The target is a bacterial nucleotidyltransferase family protein.

Target sequence: MRPSSRVAQVCQLLNAEEARYLVVGAIAMQLWGTTRATRDIDILIDPTLENADRVLRALGHLPVGVAAEFTAADIVSRGVTMIGDTPNVDILTRAWNLQWCDAERDIAVFTIDGVAVPTVSLRSLIESKRTGRLQDLADIQVLEELQRLAGKP

Starting binder sequence: NPTEFGDELFRPEKRSIEQLSRLIALHEFILRVVAGSYSPDELALDRRQLAQMKRVRAEKEAQ

Structure prediction before any mutation:
């Protein structure tokens, strides 16, 4: 059955290829319960050539097929690769201060329309926002408040 | 429309009363303290979602 959520549709494709990825950015903010508008799905990936190839095969099934224009080497050589498809998917090999090796040790898995959506933990999401930019500082305030509310005595 | 994609994962009816109360408090914090960092579209989305969470929580509390 095809999921109705575009996030779930992308994750279903990635899961079918056994890609190693974590949802980050504005979609992760939404999954944790905040209000972040976006047109893009951001994923942090294990930055190996083998895994980048799995990710590209998965995203090659999106309606336009934009991923076919990229190679695994393109992905691993860049911090961000924008796959301008429907939906737009940004492949990150580094989410600012957050690297795959740190993020994969502490993850959350949401279920959307019956699809597993592996997502950065709230702690890792906060770490990814330590950029010094004003919007990211505001996001940290929101995420820290969410942690405080969830961890109350 | 970026606010519509921002609504895609919003499912207040699937959350417990306790989860809704935490999220309501968070959204009220946003509007009070960090709303200056939000665009008009983000503020409108936040206000709409806040109102809906309050309605859903009230409905769940009545059951």

All structures and outcomes here are computed rather than measured, so every effect on binding is a prediction.

P2E+Y38E is predicted to weaken binding relative to the starting design, the initial baseline. Both edits fall in binder loops that only graze the target. Glu2 remains peripheral, while Glu38 forms a salt bridge with target Arg36 and binder Glu42 loses its own. The new charge may merely displace an existing partner, though neither edit is tested alone. The baseline stays.

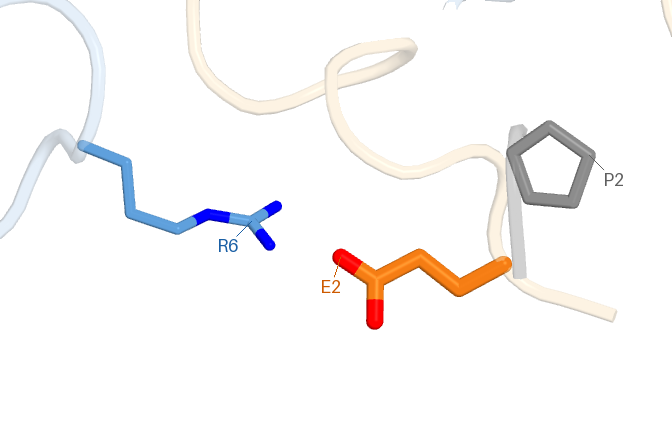
P2E near target Arg6, with the old binder laid onto the new pose, the old side chain gray, the new one orange and target residues blue. Here and below, any dashes link polar atoms that lie close in one sampled model; some don't hold up in repeat predictions, and the text doesn't count them.

L23Y+E42M is predicted to be harmless, but brings no gain and is not kept. In binder helix 2, tyrosine rests against target Gly33 as leucine does. In helix 3, Met42 exchanges the salt bridge to target Arg36 for packing against Thr35 and Arg36, which may offset the lost charge pair.

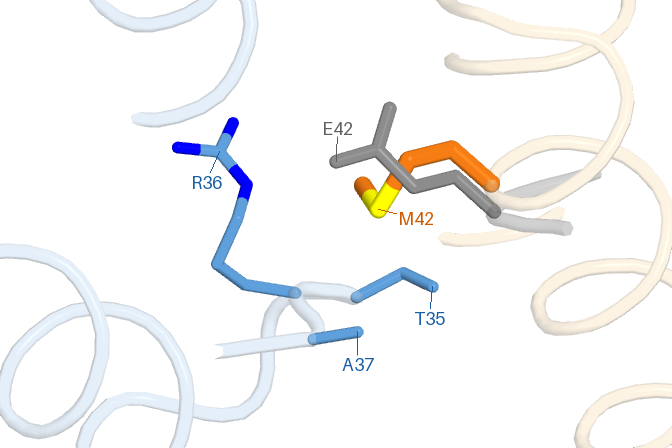
E42M beside target Thr35, Arg36 and Ala37.

L26K gives a far poorer predicted binder and is dropped. Leu26, in binder helix 2, lies against target Val142, Glu145 and Leu146. The lysine variant cannot be placed reliably, so its contacts are unknown. Burying a charge against this largely nonpolar patch is probably costly, even with a glutamate nearby.

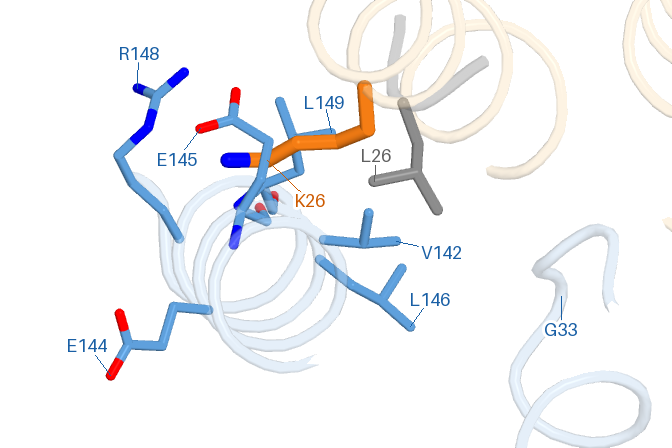
L26K laid onto the earlier design's pose, near target Val142, Glu145, Leu146 and Leu149.

With Q49R, predicted affinity is higher, and this design becomes the baseline. In binder helix 3, glutamine only brushes target Thr35, and arginine likewise skims Thr34 and Thr35, so local contacts do not explain the gain. Elsewhere, binder Phe5 adds packing against target Asp40 and Pro87, and binder Leu26 reaches target Leu149.

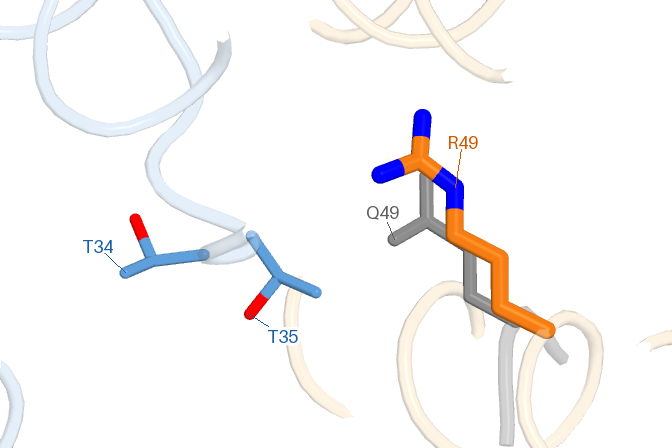
Q49R beside target Thr34 and Thr35.

L9W is predicted to be tolerated, with binding about unchanged. Leu9, in binder helix 1, contacts target Val7, Leu31 and Ile112. Tryptophan keeps these and adds Ile27 and Gln30, but binder Pro2 loses its backbone hydrogen bond to target Thr38. This hydrophobic patch seems to accept extra bulk without rewarding it, and leucine stays.

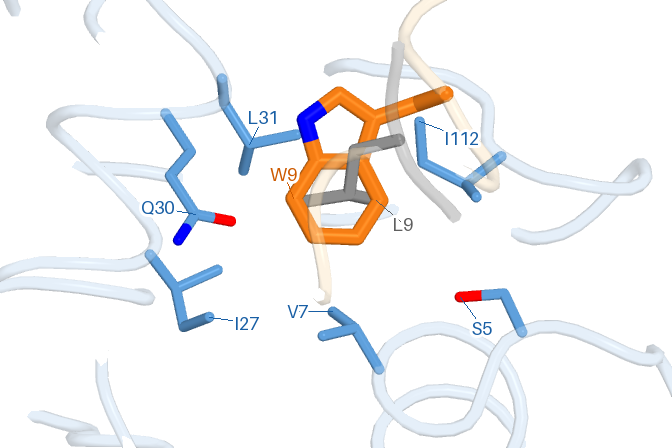
L9W among target Val7, Ile27, Gln30, Leu31 and Ile112.

F5W is predicted to be very damaging and is rejected. Phe5, in binder helix 1, is surrounded by target residues including Arg6, Ile27, Thr38, Ile41 and Pro87. Tryptophan retains most of its neighbors and even adds hydrogen bonds to the target backbone, while binder Pro2, Leu26 and Ser37 lose contacts. The larger ring may fit only by shifting the rest of the binder.

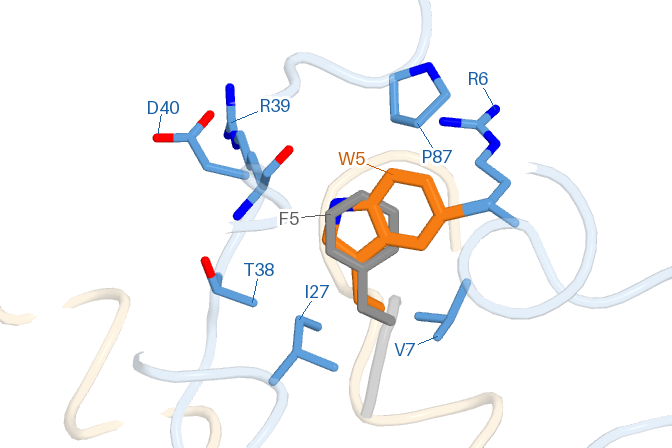
F5W among target Arg6, Ile27, Thr38, Arg39 and Pro87.

G6A is predicted to strengthen binding and joins the baseline. Gly6, in binder helix 1, hydrogen bonds through its backbone to target Gln30. Alanine preserves that bond and adds packing against the same residue. Its methyl group plausibly fills a small gap, and alanine also favors a helix more than glycine does.

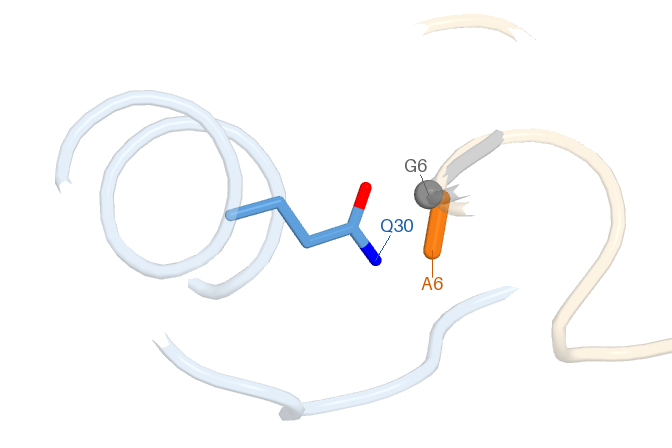
G6A beside target Gln30.

Predicted affinity is much lower with I30V, so isoleucine stays. Ile30, in binder helix 2, presses against target Val142, whereas valine hardly reaches it. Although the edit removes just one carbon, that length appears necessary for close hydrophobic packing.

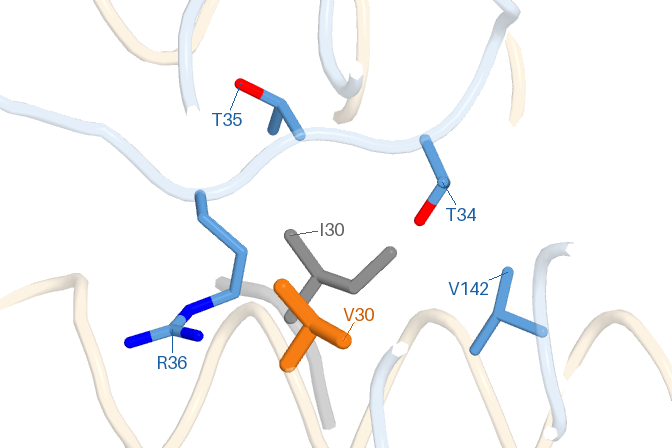
I30V near target Thr35 and Val142, with the old binder laid onto the new pose.

N1S is predicted to be harmless, and the baseline is unchanged. At the binder's amino terminus, both asparagine and serine make only glancing contact with target Arg39, so there is probably little to gain or lose.

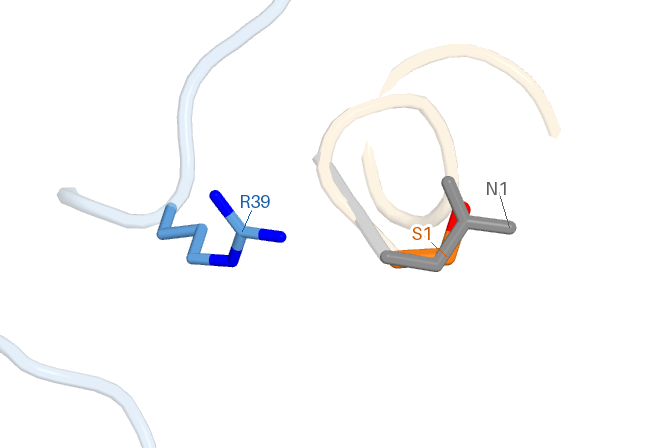
N1S near target Arg39.

E8N is predicted to weaken binding greatly and is discarded. Glu8, in binder helix 1, lies against target Ser5 and engages Arg6 through both a salt bridge and a hydrogen bond to its backbone. Asparagine, shorter and uncharged, sustains none of these. Binder Glu4 also loses its salt bridge to target Arg6. This edit alone cannot separate the roles of length and charge.

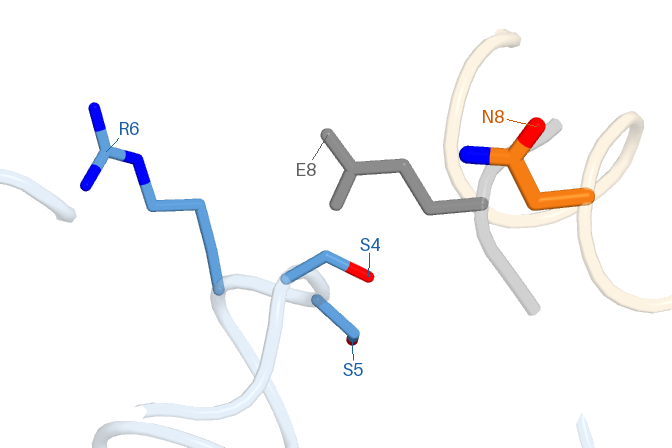
E8N beside target Ser4, Ser5 and Arg6.

R22I+R49Q is a better predicted binder and becomes the baseline. In binder helix 2, Arg22 contacts target Leu149, while isoleucine covers both Leu149 and Ala150, a nonpolar surface that plausibly suits it better. Binder position 49 returns to glutamine, giving up a hydrogen bond that arginine makes to the backbone of target Thr34 in the preceding baseline. The gain belongs to the pair of edits.

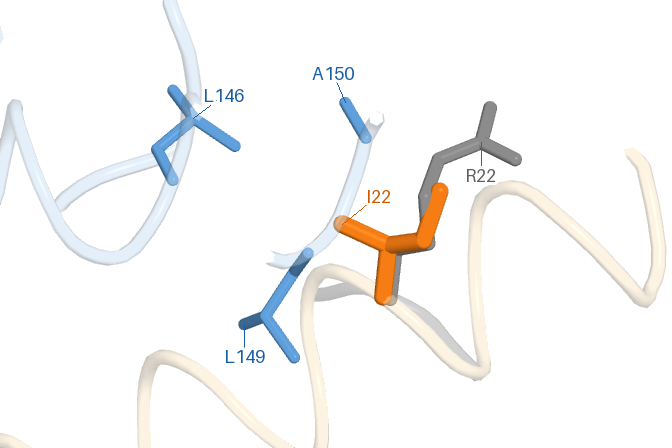
R22I beside target Leu146, Leu149 and Ala150.

E8Q leaves predicted affinity about the same and is not adopted. Binder Gln8 loses the salt bridge to target Arg6 but keeps the hydrogen bond to its backbone and the packing against Ser5. Set beside the asparagine result, this suggests that reach matters more than charge here.

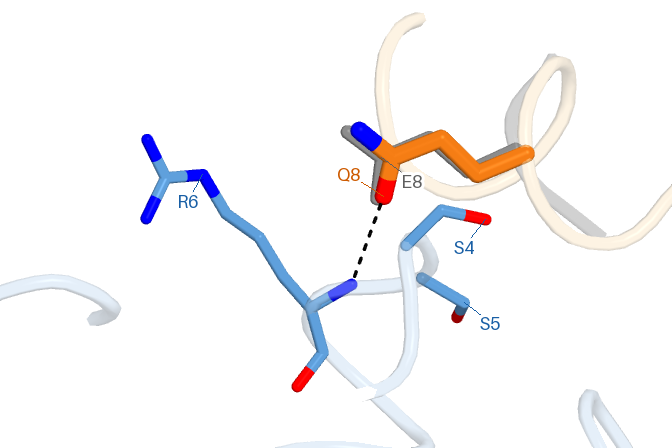
E8Q beside target Ser4, Ser5 and Arg6.

H27S+F29L is predicted to be very harmful and is set aside. In binder helix 2, His27 hydrogen bonds to target Thr35, and Phe29 lies against target Val142 and Glu145. Neither smaller replacement holds a lasting contact, and binder Ala25 and Leu26 lose packing too. The helix seems to lose its seating, though the blame cannot be divided between the edits.

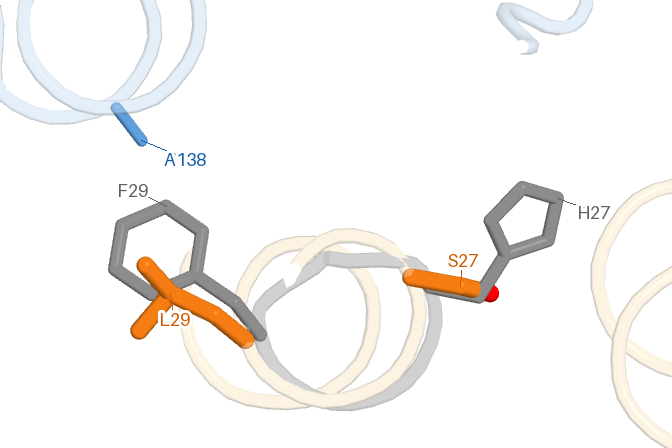
H27S+F29L with target Ala138, the old binder laid onto the new pose.

A25R is predicted to be tolerated, without benefit, and alanine stays. Either residue at this site in binder helix 2 contacts target Leu149. Arginine may offer its nonpolar stem to the leucine while leaving its charge in water.

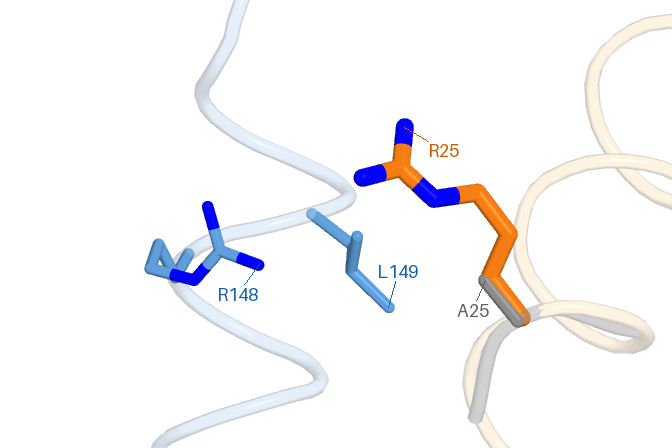
A25R beside target Arg148 and Leu149.

R11K makes little difference to predicted binding and is not retained. Arg11, in the loop after binder helix 1, forms a salt bridge with target Asp113, which lysine scarcely contacts. The bridge apparently contributes little, as is common for charge pairs on protein surfaces.

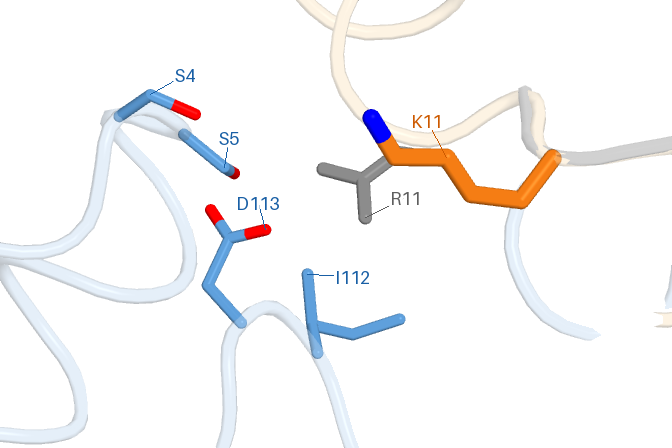
R11K near target Ile112 and Asp113.

L9K+E42K is a much poorer predicted binder, and the baseline stands. Binder Lys9 brings a charge to a hydrophobic patch and loses leucine's contacts with target Leu31 and Ile112. Binder Lys42 gives up glutamate's salt bridge to target Arg36 and its hydrogen bond to the backbone of Ala37. Charge burial and repulsion from the arginine are both plausible causes, but neither is isolated.

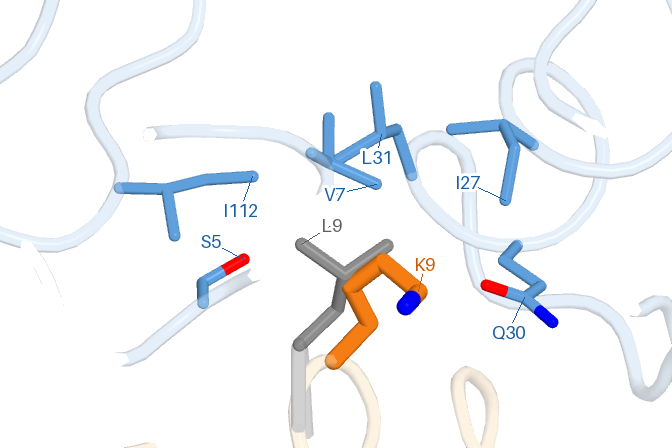
L9K among target Val7, Ile27, Gln30, Leu31 and Ile112.

T3E+I22R is predicted to be harmful and is not kept. Position 3, in binder helix 1, only grazes target Ala37 with either side chain. Binder Arg22 still contacts target Leu149 and Ala150, so the contacts offer no clear explanation. The result fits a preference for isoleucine on that nonpolar surface, although Glu3 could also be responsible.

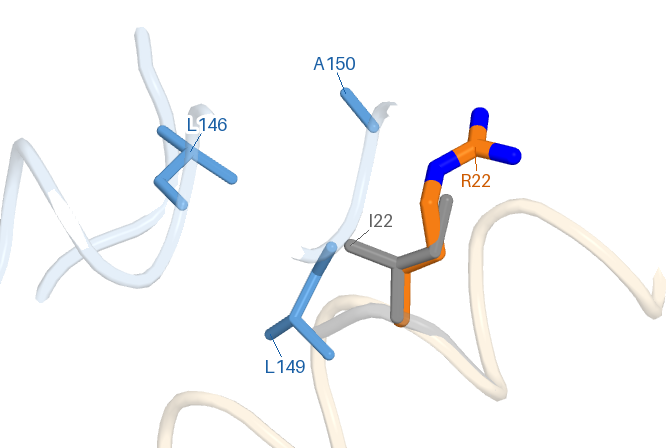
I22R beside target Leu146, Leu149 and Ala150.

Q52R+E61L is predicted to be harmless but no help, and is left out. Both positions lie in binder helix 3 and have no persistent contact with the target before or after, which probably explains the indifference.

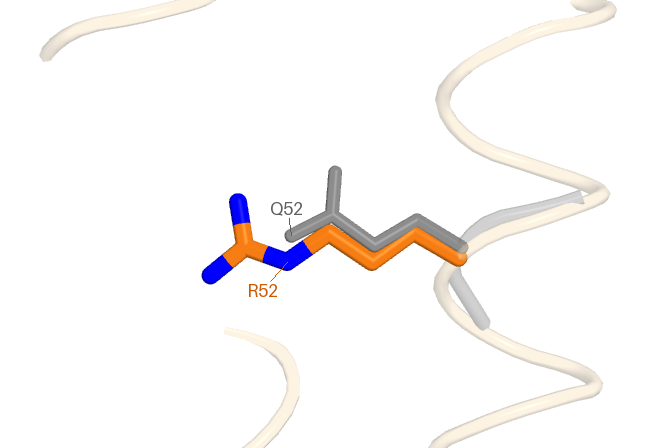
Q52R, with no target residue close enough to be drawn.

The best design overall is the baseline reached with R22I+R49Q. Because position 49 has reverted, it differs from the start only by G6A+R22I. It is a far better predicted binder than the starting design, and its interface is modeled with confidence.

Final binder sequence: NPTEFADELFRPEKRSIEQLSILIALHEFILRVVAGSYSPDELALDRRQLAQMKRVRAEKEAQ

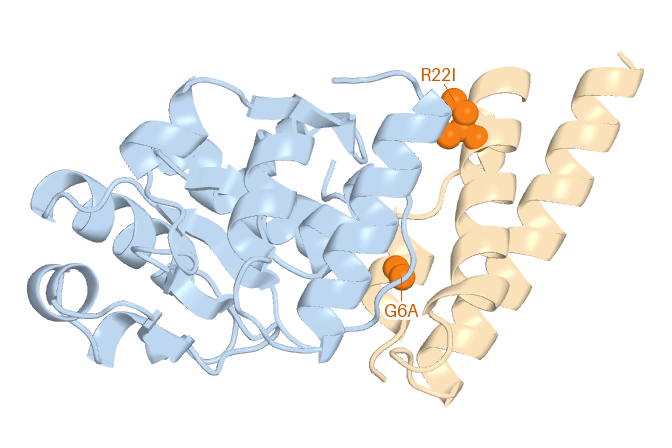
The final complex, with the target pale blue, the binder pale orange and side chains that differ from the start as orange spheres.

The predictions favor a binder that anchors helices 1 and 2 with closely fitted hydrophobic side chains. In helix 1, this means phenylalanine at position 5, alanine at 6 against target Gln30, and a large nonpolar residue at 9 against target Val7, Leu31 and Ile112. Binder position 8 calls for glutamate or glutamine, long enough to reach the backbone of target Arg6.

In helix 2, the predictions favor Leu26 and Ile30 against the target surface around Val142. Paired edits also support isoleucine at binder position 22 and keeping His27 with Phe29. Helix 3 meets the target loop around Thr35 and Arg36 through binder Glu42, Leu45 and Asp46, with methionine apparently acceptable at 42.

The edits to avoid are tryptophan at binder position 5, shorter side chains at 8 or 30, lysine at 26, and lysines at 9 and 42 together. The substitutions tried at 1, 11, 23, 25, 52 and 61 appear to matter little to predicted binding.